Biochemist: The site on this type III secretion protein from the Yersinia pseudotuberculosis complex mixes exposed backbone, charged side chains and small greasy patches. How does an 88-residue minibinder satisfy all three?

The target is: GGGSWVCRFYQGKHRGVEVELPHGRCVFGSDPLQSDIVLSDSEIAPVHLVLMVDEEGIRLTDSAEPLLQEGLPVPLGTLLRAGSCLEVGFLLWTFVAVGQPLPETLQVPTQRKEPTDRLPRSR

The starting binder is: MKIVVFDEATGEEFVFDVAEIDRQPPERRPPAVIEVRQAEDDDGRPTVSIQARNEETGASATYLLSADGELSRISQSGGFDVRLEPDQ

Modelled complex:
Amino acid sequence: GGGSWVCRFYQGKHRGVEVELPHGRCVFGSDPLQSDIVLSDSEIAPVHLVLMVDEEGIRLTDSAEPLLQEGLPVPLGTLLRAGSCLEVGFLLWTFVAVGQPLPETLQVPTQRKEPTDRLPRSR
Amino acid sequence: MKIVVFDEATGEEFVFDVAEIDRQPPERRPPAVIEVRQAEDDDGRPTVSIQARNEETGASATYLLSADGELSRISQSGGFDVRLEPDQ
């Protein structure tokens, strides 16, 4: 059954909510008919993030916007790193193995991708 | 305002007073495990998450009571009913 991984949301109406992820295909989205995890913020697409979940980890299957892991986009099929700062547009989240502490806060890389390309490097 | 969690498999009802919700250990009346936690939205307004699980059937439910008083389902697999009841 499920219960290998737990995630937590760090932004939006669902900030602070922790959810155990079911094994298999797992959809985060605003459409309750298409989503296993329903997030109702207006910035969340009807099908926003599609994951494949098993005991080995969580893989990115699809996303409505690029998934950034520690501020860097990752390709589809990537095995996501537990405890990392994960962003899909407005969705800000991480996951850990069940039984491990979830971070209280996430350090979000500053100046996401687009502005960084146009601005001088760090100050 | 009360949050009521009903486990369809056992017929058992768990009742939580929204005004007095503190972070506490999960309430365990086997096979059900219910955790109700206070959290905050982006504006710092209080919200409540409700997690229910029946360890025998594998049923689960996660709901959020928003700062505006709206109860919404985040995920559900099986036989819990989660609702609000007024105090009056």

Structural biologist: We can follow that step by step, comparing each variant with the baseline, the best design so far. All structures and binding effects here are computed, not measured.

Biochemist: Can I make L64I in the binder without losing binding?

Structural biologist: No, binding is predicted to drop. Leucine on strand 6 rests against target H14, and so does isoleucine. The contacts don't explain the loss, though branching next to the backbone may fit less well.

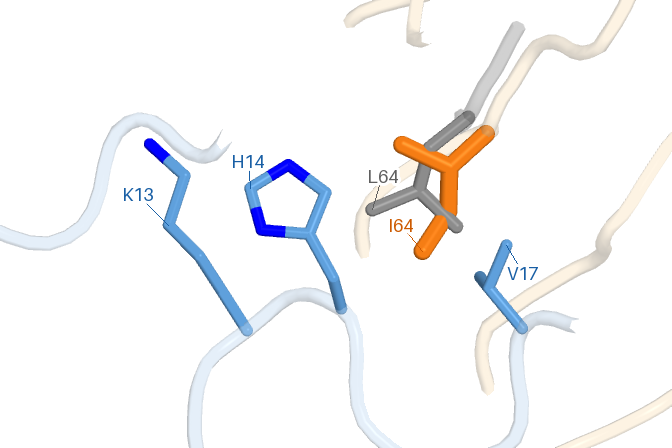
L64I near target K13, H14 and V17, with the old side chain gray, the new one orange and target residues blue. The close-ups each come from a single predicted structure, whose polar contacts are dashed; the description keeps to bonds found in a majority of the models.

Biochemist: Is I74N a gain, a loss or neutral?

Structural biologist: A large predicted loss. On strand 7, I74 packs against target H14 and V17 and pairs backbone to backbone with target V38. Asparagine yields no reliable bound arrangement, suggesting that this patch needs a hydrophobic partner.

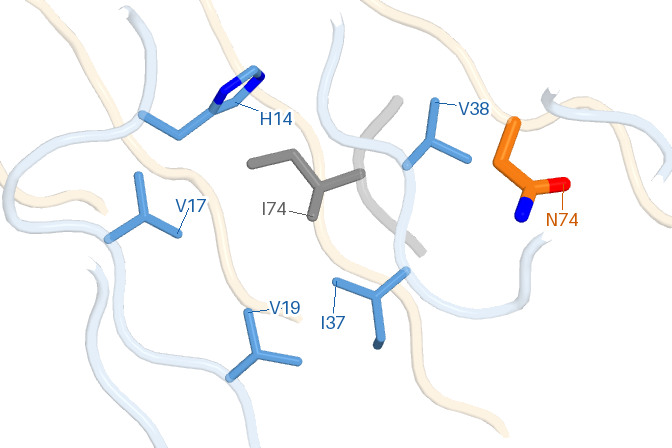
I74N laid onto the earlier pose, with target H14, V17, V19, I37 and V38.

Biochemist: Should I expect D42N with L64H to leave binding intact?

Structural biologist: Yes, it is predicted to stay about level. Like aspartate, loop residue N42 lies against target Q11 and G12 and hydrogen-bonds to the G12 backbone. H64 keeps the packing on target H14, adds a hydrogen bond to it and reaches V17. Binder R53 also gains a salt bridge with target E20, yet the baseline stands.

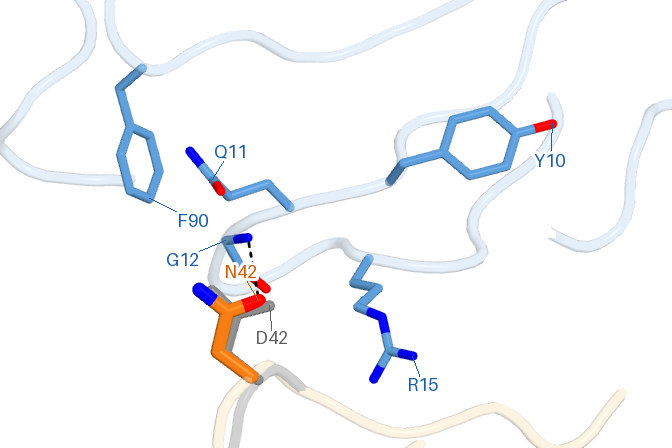
D42N with target Y10, Q11, G12, R15 and F90.

Biochemist: Can I order E40N without worrying about binding?

Structural biologist: Yes, binding should improve in the model, so N40 enters the baseline. Both residues, on strand 4, only graze target R15. The R53 bridge to target E20 appears again, but it accompanied no gain in the previous step, so the cause is uncertain.

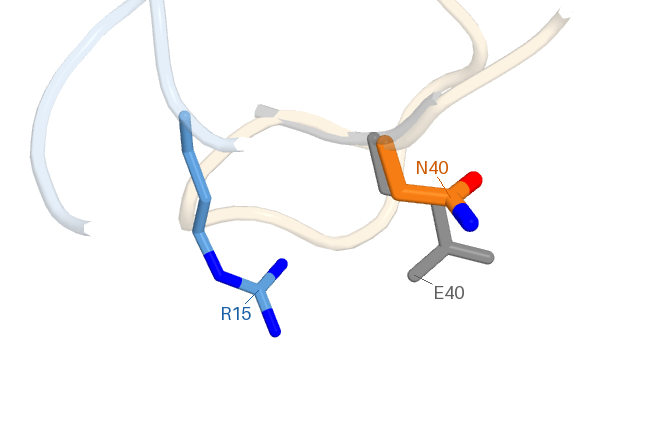
E40N beside target R15.

Biochemist: How would you label D81S?

Structural biologist: A predicted loss. Neither side chain at this strand 8 position holds a contact with the target, so the interface offers no explanation.

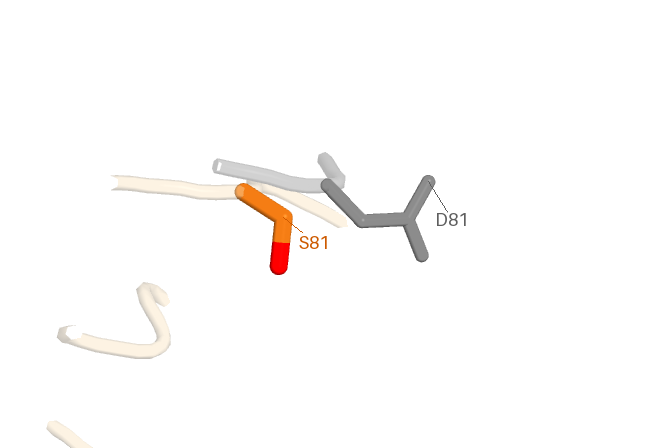
D81S, with no target residue close enough to draw.

Biochemist: Does P25R preserve binding or alter it?

Structural biologist: It is predicted to weaken it. Neither residue makes lasting contact with the target. Proline restricts the backbone, so it may help shape this binder loop.

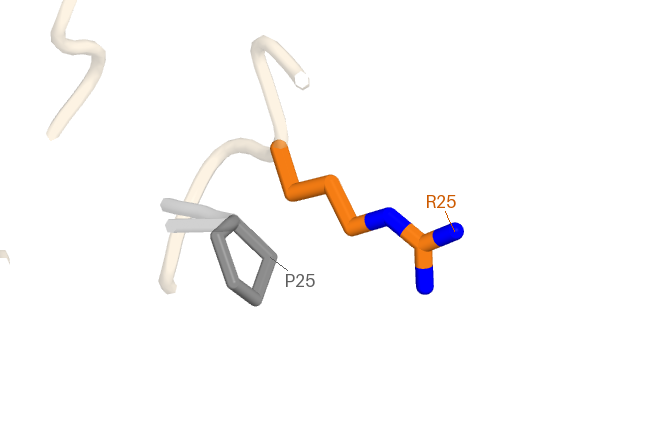
P25R, with no target residue within drawing range.

Biochemist: Is A39L safe for binding?

Structural biologist: Yes, predicted binding improves, and L39 is carried forward. Alanine on strand 4 just brushes target R15 and G16, whereas leucine settles against G16 and V17. Glycine has no side chain, so leucine probably fills the space beside it and covers nonpolar surface.

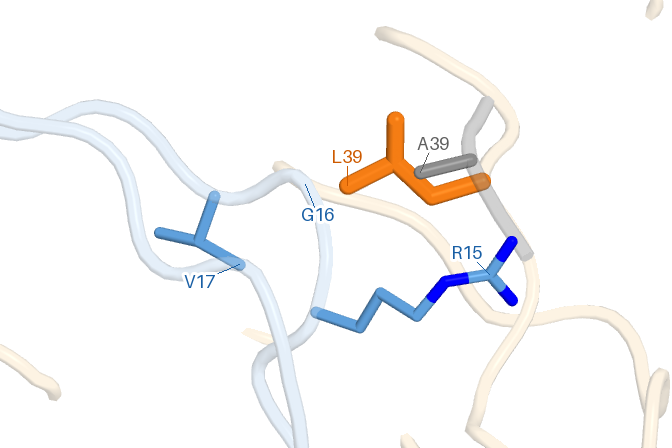
A39L with target R15, G16 and V17.

Biochemist: Gain, loss or neutral for L39D with D42Q?

Structural biologist: A large loss, by prediction. D39 still touches target G16 and forms a salt bridge with R8, but gives up V17. Q42 keeps target Q11 and the hydrogen bond to the G12 backbone, but no longer packs on G12. Binder S75 gains a hydrogen bond to the backbone of target D36. The new polar contacts seem a poor trade for the packing, though neither change can be blamed alone.

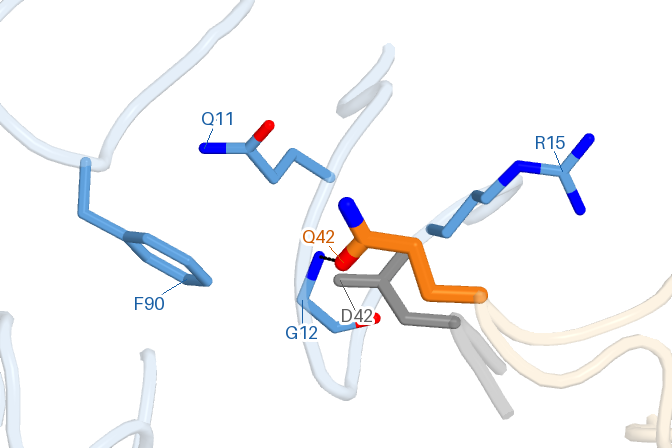
D42Q with target Q11, G12, R15 and F90.

Biochemist: Would D41Q leave binding as it is?

Structural biologist: No, it is expected to worsen. D41, on strand 4, bonds to target R15 through its own backbone, while Q41 bonds to the backbone of R15. Neighboring D42 gains a salt bridge with R15 but loses its hold on target Q11 and G12, which probably matters more.

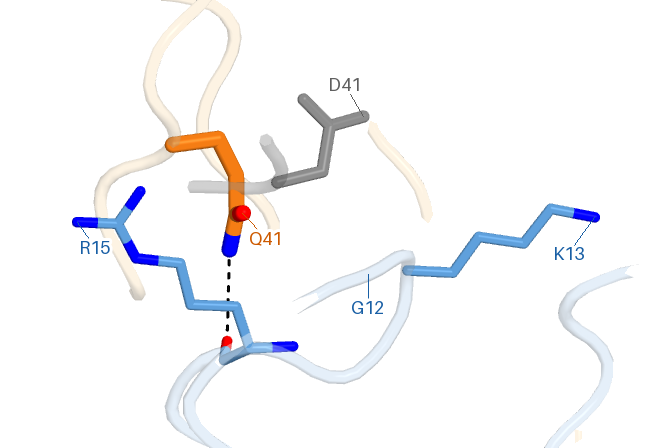
D41Q with target G12, K13 and R15.

Biochemist: Can I make L39F and keep binding?

Structural biologist: No, predicted binding falls sharply. Phenylalanine keeps target G16 but loses V17. Binder R37 also loses its hydrogen bond to the G16 backbone, and N40 loses the backbone hydrogen bond it makes to target R15 in the baseline. The ring seems too bulky for strand 4 to sit properly.

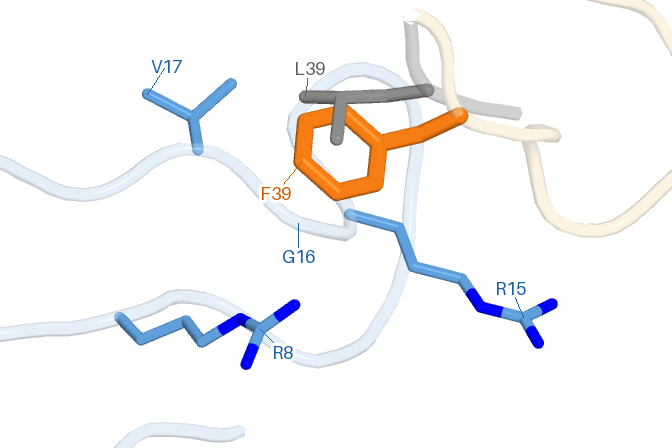
L39F with target R8, R15, G16 and V17.

Biochemist: What label goes on R37Y with S49T?

Structural biologist: A predicted loss. Although close to the like charge of target R8, R37 on strand 4 hydrogen-bonds to the G16 backbone, lies against E18 and forms a salt bridge with it. Tyrosine keeps none of this. T49 on strand 5, like serine, only skims target V17. Binder L64 gains packing on target K13, and R73 a hydrogen bond to the backbone of target P32. Losing arginine is the likelier cause, but it isn't isolated.

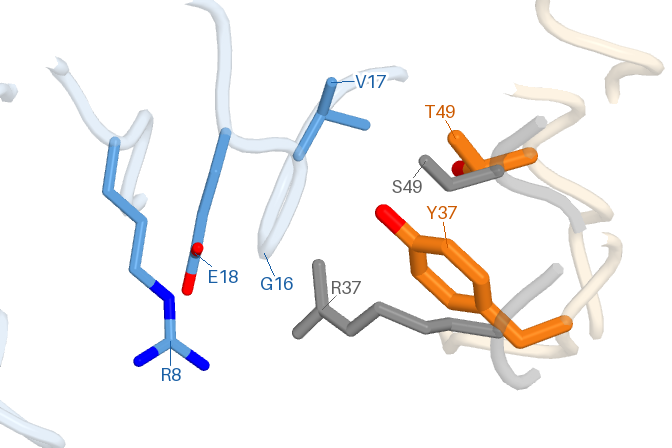
R37Y and S49T with target R8, G16, V17 and E18.

Biochemist: Should I expect L64Q to alter binding?

Structural biologist: No, the prediction is about level, so leucine stays. Glutamine still rests on target H14 and adds hydrogen bonds to it and to the K13 backbone, while binder T62 bonds to the backbone of target E18. Perhaps offsetting this, N40 loses its bond to target R15, and I74 its packing on H14 and V17.

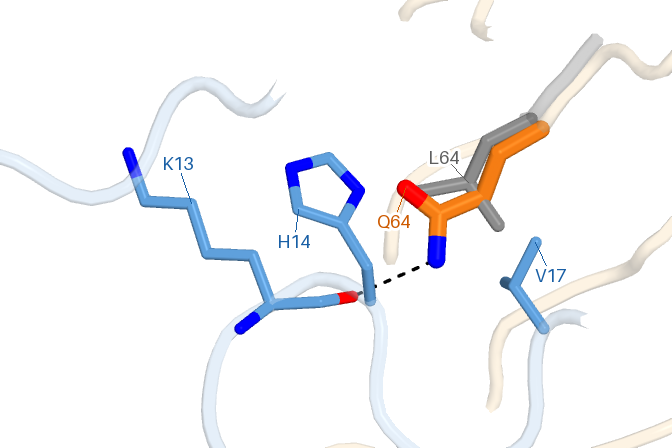
L64Q with target K13, H14 and V17.

Biochemist: Can I order E12T with S66D without losing binding?

Structural biologist: Yes, binding is predicted to improve, and both join the baseline. Binder position 12, on strand 2, has no stable target contact either way. S66 on strand 6 has none either, but aspartate forms a salt bridge with target K13, and binder L64 now packs against that lysine. The charge pairing is the plausible cause, though the changes come together.

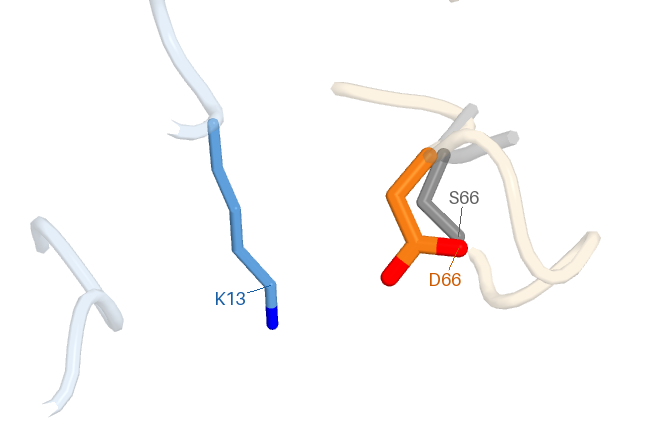
S66D beside target K13.

Biochemist: Is Q51N a gain, a loss or neutral?

Structural biologist: Neutral in the predictions, so Q51 remains. Both amides hydrogen-bond from strand 5 to the backbone of target E18, so either length apparently serves.

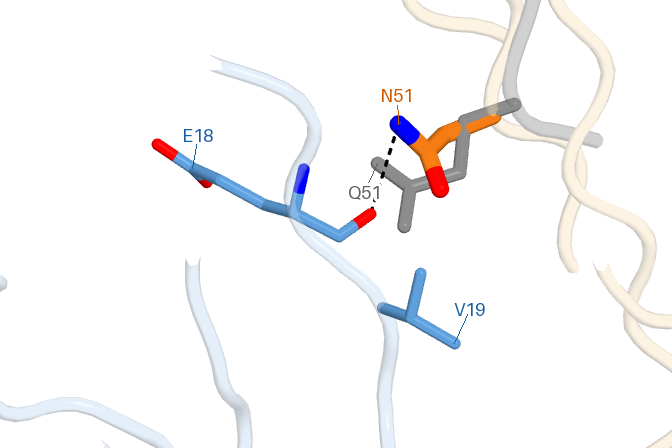
Q51N with target E18 and V19.

Biochemist: Does N40E leave binding intact?

Structural biologist: Yes, it is expected to hold about steady, and N40 stays. Either residue bonds to target R15 through its own backbone, and binder R37 gains packing on target E18. Restoring glutamate costs little here, so asparagine's earlier advantage may depend on context.

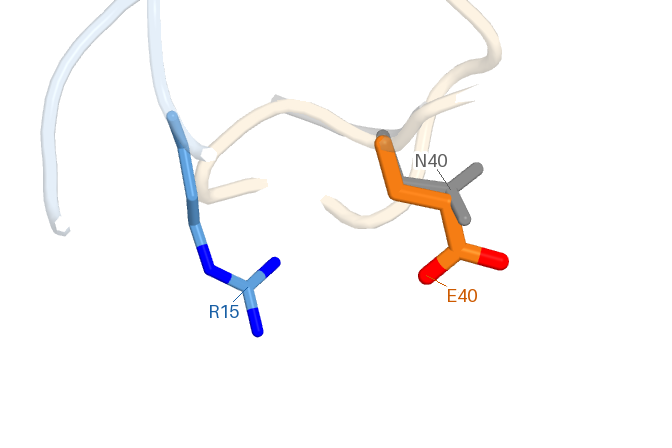
N40E beside target R15.

Biochemist: Can I make S49Y without hurting binding?

Structural biologist: No, predicted binding drops. Where serine hardly reaches target V17, tyrosine packs against it and hydrogen-bonds to the E18 backbone. But binder R37 loses its bond to the backbone of target G16 and moves away from R8, so the ring may crowd it out.

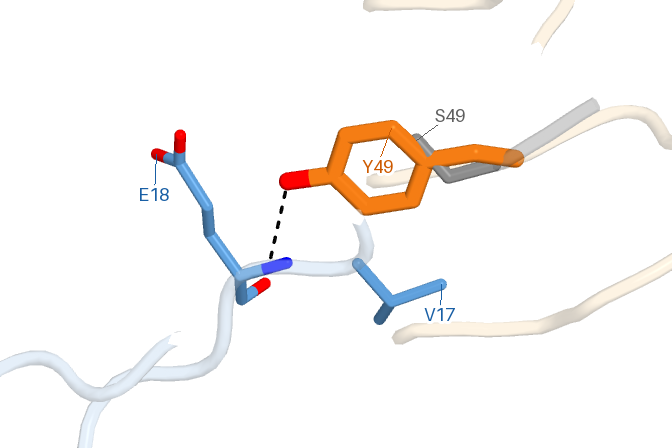
S49Y with target V17 and E18.

Biochemist: How would you label S77R?

Structural biologist: Predicted neutral, so it isn't kept. Serine on strand 7 has no persistent target contact, and arginine merely grazes target P22. Binder T62 gains packing on target V19, to no clear benefit.

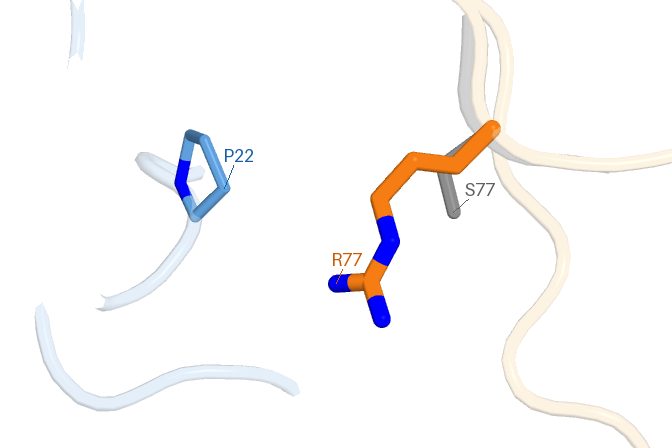
S77R near target P22.

Biochemist: Which design comes out best?

Structural biologist: The one carrying E12T, A39L, E40N and S66D. It is predicted to bind far better than the start, with a confidently modelled interface.

Its sequence is: MKIVVFDEATGTEFVFDVAEIDRQPPERRPPAVIEVRQLNDDDGRPTVSIQARNEETGASATYLLDADGELSRISQSGGFDVRLEPDQ

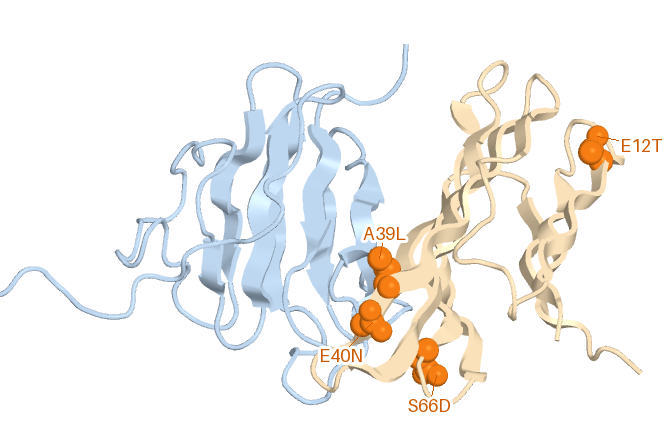
The final complex, with the target pale blue, the binder pale orange and side chains that differ from the start as orange spheres.

Biochemist: So what does this target want from a binder?

Structural biologist: The predictions favor aliphatic side chains around target V17: leucine at binder position 39, and isoleucine at 74, whose backbone pairs with target V38. Position 64 covers target H14 with leucine, and tolerates glutamine or, alongside D42N, histidine.

Around that, they favor binder R37, D66 and R53 facing target E18, K13 and E20, though none is tested alone. Hydrogen bonds run from the backbone of binder residues 40 and 41 to target R15, from an amide at 51 to the E18 backbone, and from a short side chain at 42 to the G12 backbone.

The models argue against asparagine at 74, isoleucine at 64, glutamine at 41, aromatic rings at 39 or 49, and probably aspartate at 39. Binder P25 and D81 are best kept, despite lacking steady target contacts. Above all, an added contact seems to be worth little if it displaces the packing and backbone hydrogen bonds already there.